# Designing an antibody Fv against an EfeO-type cupredoxin-like protein

The target is an EfeO-type cupredoxin-like domain-containing protein from Azospirillum.

Target sequence: MSAAASPTLAGDDPSFIIEFNDGTMSPQRLEVPADTRFELRLVNKGRTPAEFESLPLRKEKVLAPESESFMVIKGLDPGEYPFFDDFHPEAPPAVLVAK

Starting Fv, with heavy (HC) and light (LC) chains each numbered sequentially: VH: EVQLVQSGPEVKKPGASIKVSCRASGYTFTDYAMTWVRQAPGQGLEWMGWILPLIDYTNSAQKFQGRVTMTTDTSTSTAYMEVRSLRSDDTAVYYCARRKLGFRGLDGLDYWGQGTLVTVSS VL: DIVMTQSPLSLPVTLGQPASISCRSSRGLYSPFRGNGLNWFQQRPGQSPRRLIHNASIRSSGVPDRFSGSGSRTDFTLKISRVEAEDVGVYYCMQNFGQPITFGQGTKVEIK

The two are predicted to dock like this:
Amino acid sequence: MSAAASPTLAGDDPSFIIEFNDGTMSPQRLEVPADTRFELRLVNKGRTPAEFESLPLRKEKVLAPESESFMVIKGLDPGEYPFFDDFHPEAPPAVLVAK
Amino acid sequence: EVQLVQSGPEVKKPGASIKVSCRASGYTFTDYAMTWVRQAPGQGLEWMGWILPLIDYTNSAQKFQGRVTMTTDTSTSTAYMEVRSLRSDDTAVYYCARRKLGFRGLDGLDYWGQGTLVTVSS
Amino acid sequence: DIVMTQSPLSLPVTLGQPASISCRSSRGLYSPFRGNGLNWFQQRPGQSPRRLIHNASIRSSGVPDRFSGSGSRTDFTLKISRVEAEDVGVYYCMQNFGQPITFGQGTKVEIK
Repeated sequence: MSAAASPTLAGDDPSFIIEFNDGTMSPQRLEVPADTRFELRLVNKGRTPAEFESLPLRKEKVLAPESESFMVIKGLDPGEYPFFDDFHPEAPPAVLVAK
Repeated sequence: EVQLVQSGPEVKKPGASIKVSCRASGYTFTDYAMTWVRQAPGQGLEWMGWILPLIDYTNSAQKFQGRVTMTTDTSTSTAYMEVRSLRSDDTAVYYCARRKLGFRGLDGLDYWGQGTLVTVSS
Repeated sequence: DIVMTQSPLSLPVTLGQPASISCRSSRGLYSPFRGNGLNWFQQRPGQSPRRLIHNASIRSSGVPDRFSGSGSRTDFTLKISRVEAEDVGVYYCMQNFGQPITFGQGTKVEIK
């Protein structure tokens, strides 16, 4: 390892996890820091596809069954940012809460 | 311009299989699901299933599970649908149609192929 | 599966007169994030289906403004304000709210 690189500096962004499971999303309410860059990890534990889709964030990502992915979110104004799983339209939406 | 061009008509005997192709152009193939719908002579539209090329995931109607296989070749932007163990009541026009992923209220089978007549007779 | 029921199944019409087709779903198709998952298609004799309306009321590109859609939740209507000879064909409603997607039985429109 180069003496110049710090693992803490390279991975300092806060990281949050959303799990999908065949029509459920956990947590339903996720608090994230406002005005802060963070990583959002998306984990599909289900046997069907899932999708993170948020209209106010203008973000979407399709997840294969039993897969993981991530996205980086650049500084959100304080507020609520609902998201839903387009492959499971009867599922209740969840929300990111930036504080 | 978006186009979905299907393979030509075929005549098959009972017990054979058929593989219908649907070549897509004019859009990013992996941004859309490809849906298969059939129409028996004089009848309505019957959903068969769909494939998501982005993740190679398929879902088919229960009546077709076990005898229908859907695949894609993303290098040629082509979807395929195969029906095995054909019966005379599988005689129909088979359509491909695309469905946009993830965009609310504006998607749903917006472009259709020209249809492929498959006739199953002894 | 969500059952889509059209009425009438046969609709003889007079040129220049209005026409109306009803579609009812076995459950609600509305979501605050998706709108109404209800679509209308026209199939002229010998042709592929063509989408006319999506989200219950939004006309697709290139569709004449004599076609309009209305309704919500379980009850939907397609209207043709002034029927033209080219409007002959079978009209289908379709829901894309749930899986699997499902179609109504079709309404055959013909000039009497």

All structures and binding outcomes here are computed predictions, not measurements.

## Candidate 1

We begin with HC Leu52→Ser in CDR-H2 and HC Arg104→Lys in CDR-H3. The starting design, our current lead, has no reliable pose, so neither residue has known contacts.

As a result of these mutations, predicted affinity drops. The pose remains uncertain, leaving no structural explanation, and we keep the starting design.

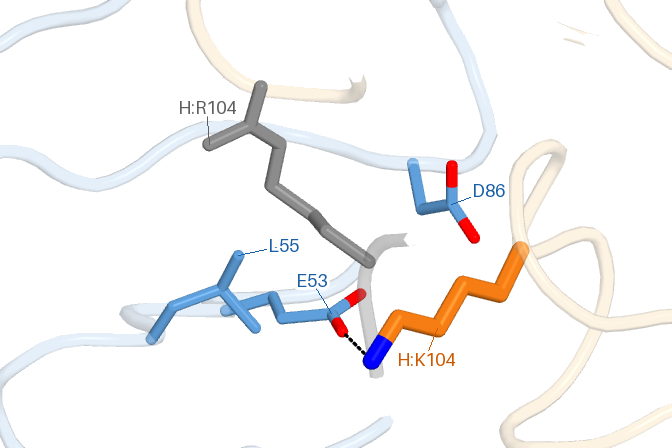
HC Arg104→Lys near target Glu53, Leu55 and Asp86, with the old binder overlaid on the new pose (old side chain gray, new orange, target blue). Only one of the repeated predictions is pictured each time, with dashes for its possible hydrogen bonds; the discussion ignores those that don't recur across predictions.

## Candidate 2

LC Ser31→Ala and LC Arg34→Val both alter CDR-L1, which has no assignable contacts yet.

When the pair is modeled, the complex is stabilized, and this becomes the current lead. A credible pose emerges, with LC Ala31 against target Pro89 and LC Val34 against target Phe84. Nonpolar side chains plausibly suit these rings, though we cannot divide the credit.

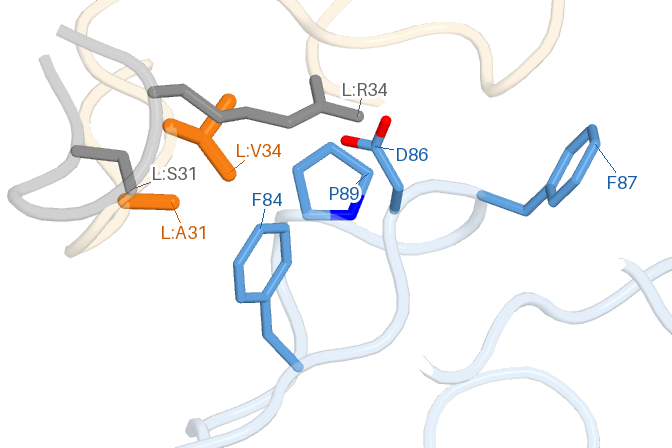
LC Ser31→Ala and LC Arg34→Val beside target Phe84 and Pro89.

## Candidate 3

HC Leu52→Val shortens a side chain touching target Pro49 and Phe87. LC Phe97→Tyr adds a hydroxyl to a CDR-L3 ring resting on target Pro89 and Glu90.

From what the model says, the pair likely has little effect on binding, so the lead stands. HC Val52 has no persistent contact, and LC Tyr97 only grazes its partners. The thinner packing does not explain the unchanged outcome.

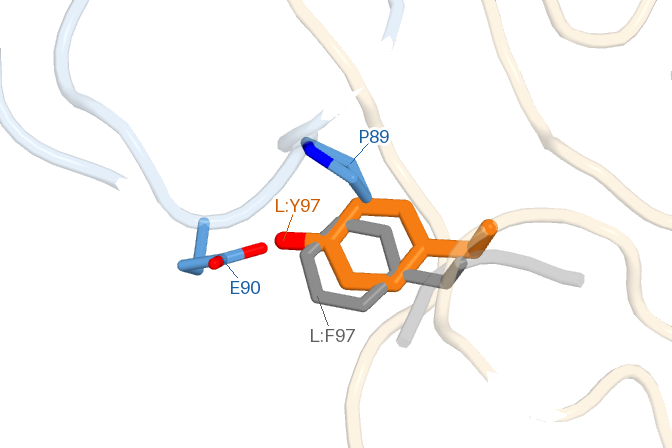
LC Phe97→Tyr beside target Pro89 and Glu90.

## Candidate 4

HC Tyr57→Phe removes the hydroxyl from a CDR-H2 ring lying against target Pro49 and Pro65. LC Ala31→Arg enlarges the residue touching target Pro89.

With these mutations, predicted affinity falls sharply, and we discard them. No dependable pose remains. Arginine may crowd a site that fits a methyl group, or the tyrosine hydroxyl may matter.

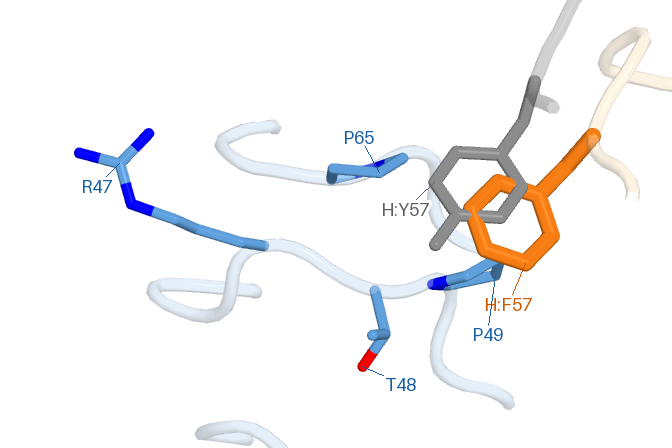
HC Tyr57→Phe near target Pro49 and Pro65.

## Candidate 5

HC Leu52→Ile reshapes the side chain on target Pro49 and Phe87. HC Gly105→Arg replaces a CDR-H3 residue with no lasting contact.

Predicted binding strength seems higher than for the current lead, so both mutations carry forward. HC Ile52 retains only Phe87. HC Arg105 packs against target Asp86, forms a salt bridge with it and hydrogen-bonds to its backbone, while HC Phe103 gains contact with target Arg58 and Glu60. Better anchoring of CDR-H3 is a likely contributor.

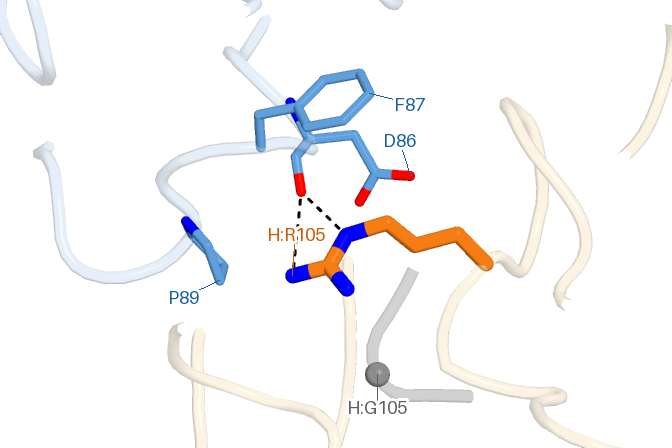
HC Gly105→Arg near target Asp86 and Phe87, with the old binder overlaid on the new pose.

## Candidate 6

HC Tyr57→Phe, at target Pro49 and Pro65, is now paired with LC Phe97→Glu, at target Pro89 and Glu90.

Modeling suggests that the binder loses much of its affinity, and the lead stays. The model cannot settle on a pose. Glutamate removes an aromatic surface and could repel Glu90, but the HC mutation, shared with candidate 4, is also suspect.

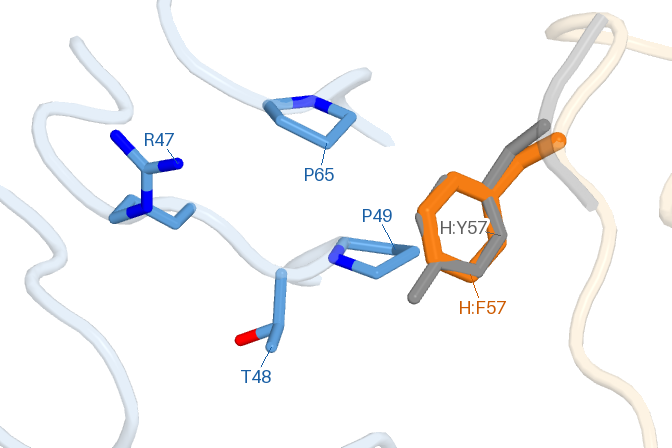
HC Tyr57→Phe with target Arg47, Thr48, Pro49 and Pro65.

## Candidate 7

HC Arg99→Leu and HC Phe103→His both lie in CDR-H3. Arg99 makes no regular target contact. Phe103 touches target Glu53, Leu55, Arg58 and Glu60, and its backbone hydrogen-bonds to both glutamates.

As a result of the pair, predicted affinity is gained, giving a new lead. HC Leu99 stays off the target. HC His103 keeps the backbone bonds but packs only against Glu53. A smaller, polar ring may suit this charged patch, or Leu99 may help indirectly by shaping the loop.

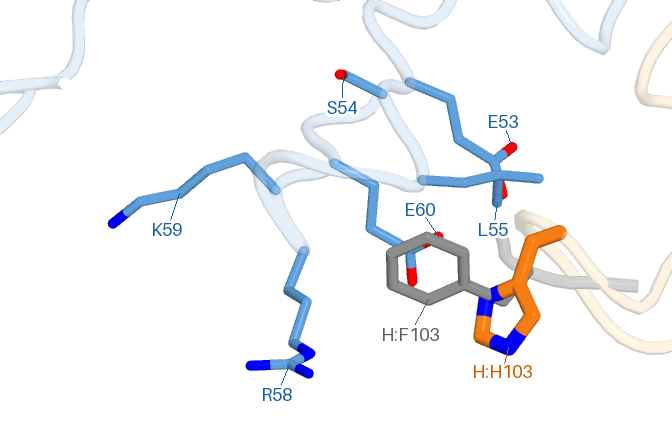
HC Phe103→His among target Glu53, Leu55, Arg58 and Glu60.

## Candidate 8

HC Ile55→Val trims a CDR-H2 side chain nestled against target Pro49, Val62, Leu63 and Ala64. HC Tyr57→Glu replaces the ring on target Pro49 and Pro65.

When these are modeled, the complex is strongly destabilized, and neither is kept. The pose becomes unreliable. Less bulk and an added charge probably both suit this nonpolar patch poorly.

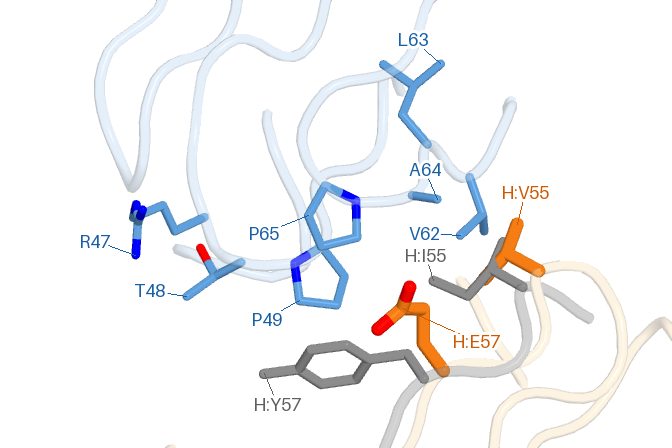
HC Ile55→Val and HC Tyr57→Glu near target Pro49, Val62, Ala64 and Pro65.

## Candidate 9

HC Tyr57→Leu puts an aliphatic side chain at target Pro49 and Pro65. LC Pro32→Leu changes a CDR-L1 residue that just brushes target Pro93.

From what the model says, this likely diminishes binding greatly, so the lead is unchanged. HC Leu57 touches Pro49 and Ala64 but misses Pro65, and LC Leu32 makes no consistent contact. HC Ile52 loses target Phe87, and HC Ile55 loses Pro49 and Ala64. CDR-H2 appears to loosen, which a new hydrogen bond from HC His103 to target Glu53 does not offset.

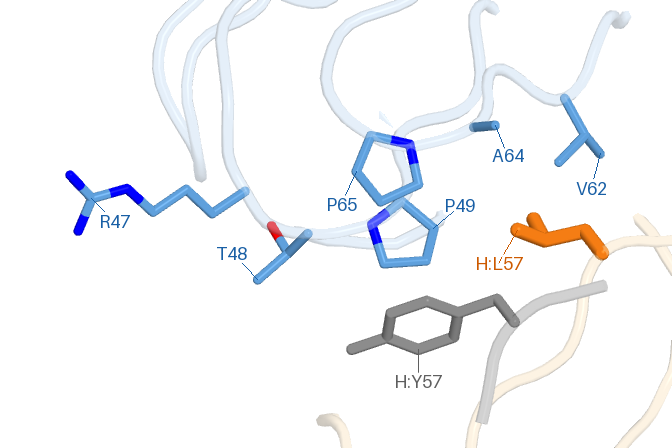
HC Tyr57→Leu near target Pro49, Ala64 and Pro65.

## Candidate 10

HC Tyr57→Arg alters the contact with target Pro49 and Pro65, and HC Arg105→Gln removes the charge paired with target Asp86. LC Ala31→Ser and LC Phe97→Tyr add hydroxyls to residues on target Pro89, the latter also touching Glu90.

With these four mutations, predicted affinity falls steeply, and all are dropped. No trustworthy pose is found. LC Tyr97 was tolerated in candidate 3, so suspicion rests more on the others.

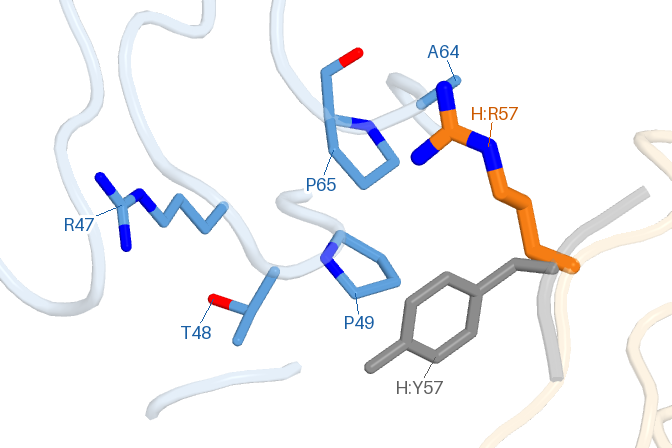
HC Tyr57→Arg near target Pro49 and Pro65, with the variant overlaid on the earlier design's pose.

## Candidate 11

HC Arg105→Ile gives up the salt bridge to target Asp86, and LC Val34→Gln changes the residue on target Phe84. HC Thr58→Ser (CDR-H2) and LC Ser60→Asp (CDR-L2) affect positions without stable contacts.

Predicted binding seems stronger than for the current lead, and all four carry forward. HC Ile105 and HC Leu101 now pack against target Phe87. LC Gln34 keeps Phe84 and hydrogen-bonds to the Asp86 backbone. HC His103 gains Phe84 and a further hydrogen bond to target Glu53, but loses its backbone bond to target Glu60. HC Ser58 and LC Asp60 remain out of contact. Packing around Phe87 and the glutamine's bond plausibly outweigh the salt bridge.

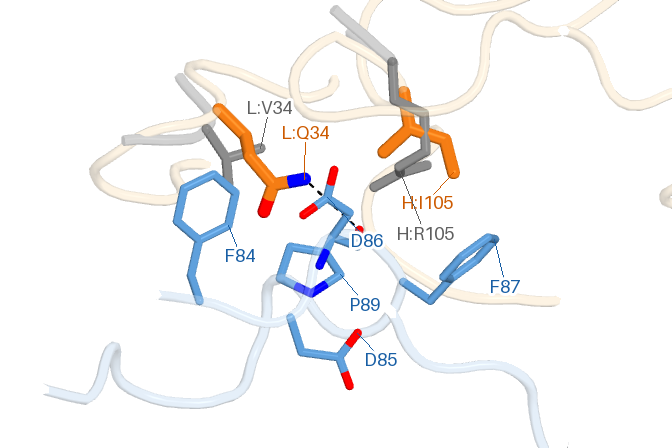
LC Val34→Gln and HC Arg105→Ile around target Phe84, Asp86 and Phe87.

## Candidate 12

HC Tyr57→Asn puts a short amide at target Pro49 and Pro65. LC Ala31→Gly deletes the methyl group touching target Pro89.

Modeling suggests a large loss of affinity, so we retain the lead. The binder has no convincing placement, perhaps because both mutations remove surface that covers prolines.

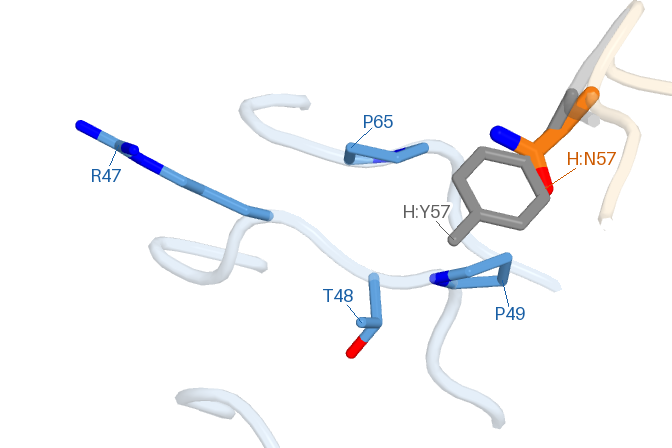
HC Tyr57→Asn beside target Pro49 and Pro65.

## Candidate 13

LC Phe33→Tyr modifies a CDR-L1 ring contacting target Leu55, Pro82, Phe84 and Pro93. LC Gln34→Asp replaces the amide that touches Phe84 and bonds to the target Asp86 backbone.

As a result, much predicted affinity is lost, and the lead holds. LC Tyr33 loses Leu55, while LC Asp34 gives up both interactions and sits close to the like-charged Asp86. HC Ile105 picks up Asp86, but HC His103 loses Phe84 and a backbone bond to Asp86. Charge repulsion is a likely cause, though the added hydroxyl may contribute.

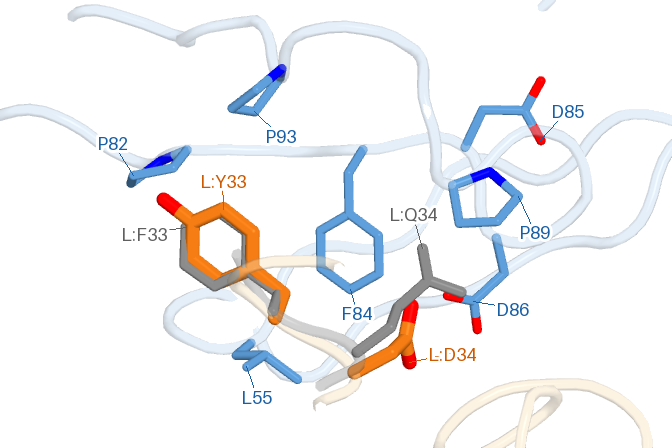
LC Phe33→Tyr and LC Gln34→Asp near target Leu55, Phe84 and Asp86.

## Candidate 14

HC Ile55→Asp changes the residue against target Pro49, Val62 and Ala64. HC Leu101→Gln changes a CDR-H3 residue against target Phe87.

When both are modeled, the complex is severely destabilized, and we set them aside. There is no well-defined pose. Burying polar groups against these hydrophobic surfaces probably costs hydration without supplying partners.

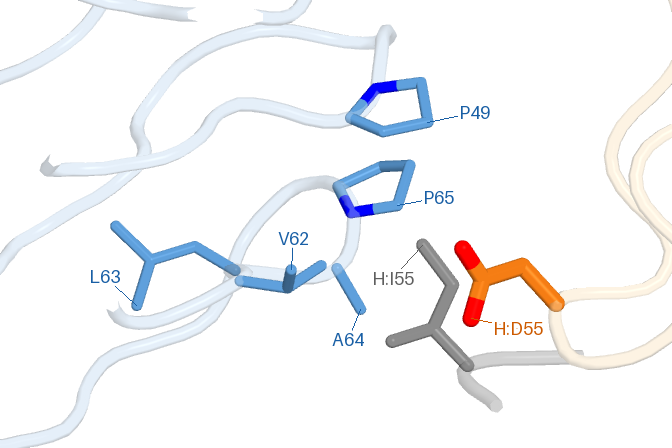
HC Ile55→Asp near target Pro49, Val62 and Ala64.

## Candidate 15

HC Tyr57→Ile replaces the ring on target Pro49 and Pro65. LC Gln34→Lys brings positive charge to the position contacting target Phe84 and Asp86.

From what the model says, the pair likely weakens binding drastically, and the lead remains. No secure pose results. Lysine might be expected to complement Asp86, but any benefit could be masked by losing the tyrosine.

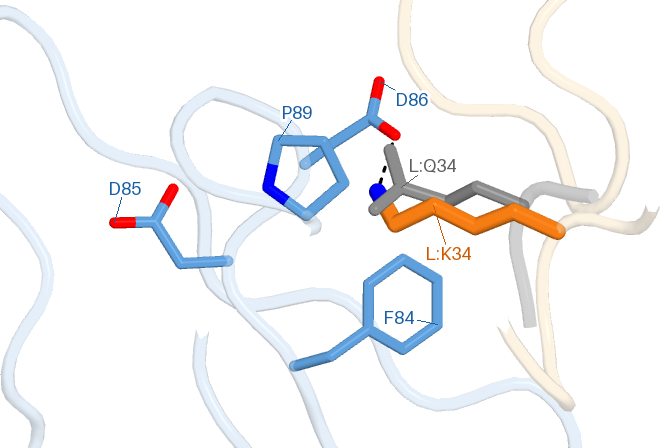
LC Gln34→Lys beside target Phe84 and Asp86.

## What the predictions favor

Candidate 11 is the best design overall, with a confidently modeled interface and far better predicted binding than the start. It carries HC Ile52, Ser58, Leu99, His103 and Ile105, and LC Ala31, Gln34 and Asp60.

Final sequence: VH: EVQLVQSGPEVKKPGASIKVSCRASGYTFTDYAMTWVRQAPGQGLEWMGWIIPLIDYSNSAQKFQGRVTMTTDTSTSTAYMEVRSLRSDDTAVYYCARLKLGHRILDGLDYWGQGTLVTVSS VL: DIVMTQSPLSLPVTLGQPASISCRSSRGLYAPFQGNGLNWFQQRPGQSPRRLIHNASIRDSGVPDRFSGSGSRTDFTLKISRVEAEDVGVYYCMQNFGQPITFGQGTKVEIK

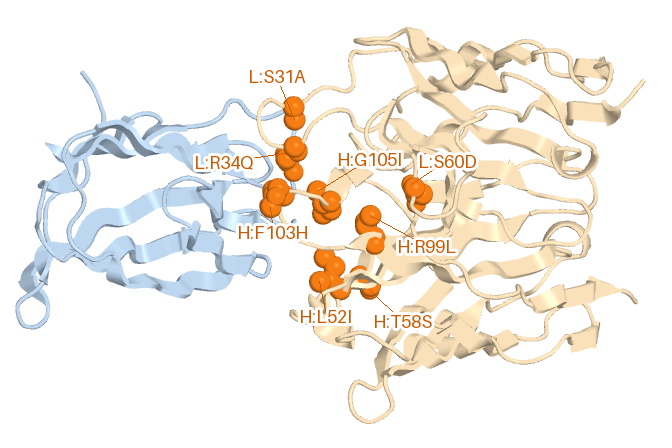
The final complex, with the target pale blue, the binder pale orange and side chains that differ from the start as orange spheres.

The predictions favor hydrophobic cover for the target's nonpolar patches. HC Leu54, Ile55 and Tyr57 cover the region of target Pro49, Val62, Ala64 and Pro65. Every candidate replacing Tyr57 fares far worse, even with phenylalanine, although each also carries another mutation. HC Trp50, Ile52, Leu101 and Ile105 surround target Phe87. Target Pro89 takes the small LC Ala31 alongside HC Leu106 and aromatic LC Phe97, while LC Phe33 spans target Leu55, Pro82, Phe84 and Pro93.

At target Glu53 and Asp86, the models favor hydrogen bonds from HC His103 and neutral LC Gln34; a salt bridge from HC position 105 appears dispensable. Since no mutation is tested alone, the cautions are inferences: avoid replacing HC Tyr57, shrinking HC Ile55, making HC positions 55 or 101 polar, departing from alanine at LC position 31, or placing acidic side chains beside target Asp86 and Glu90.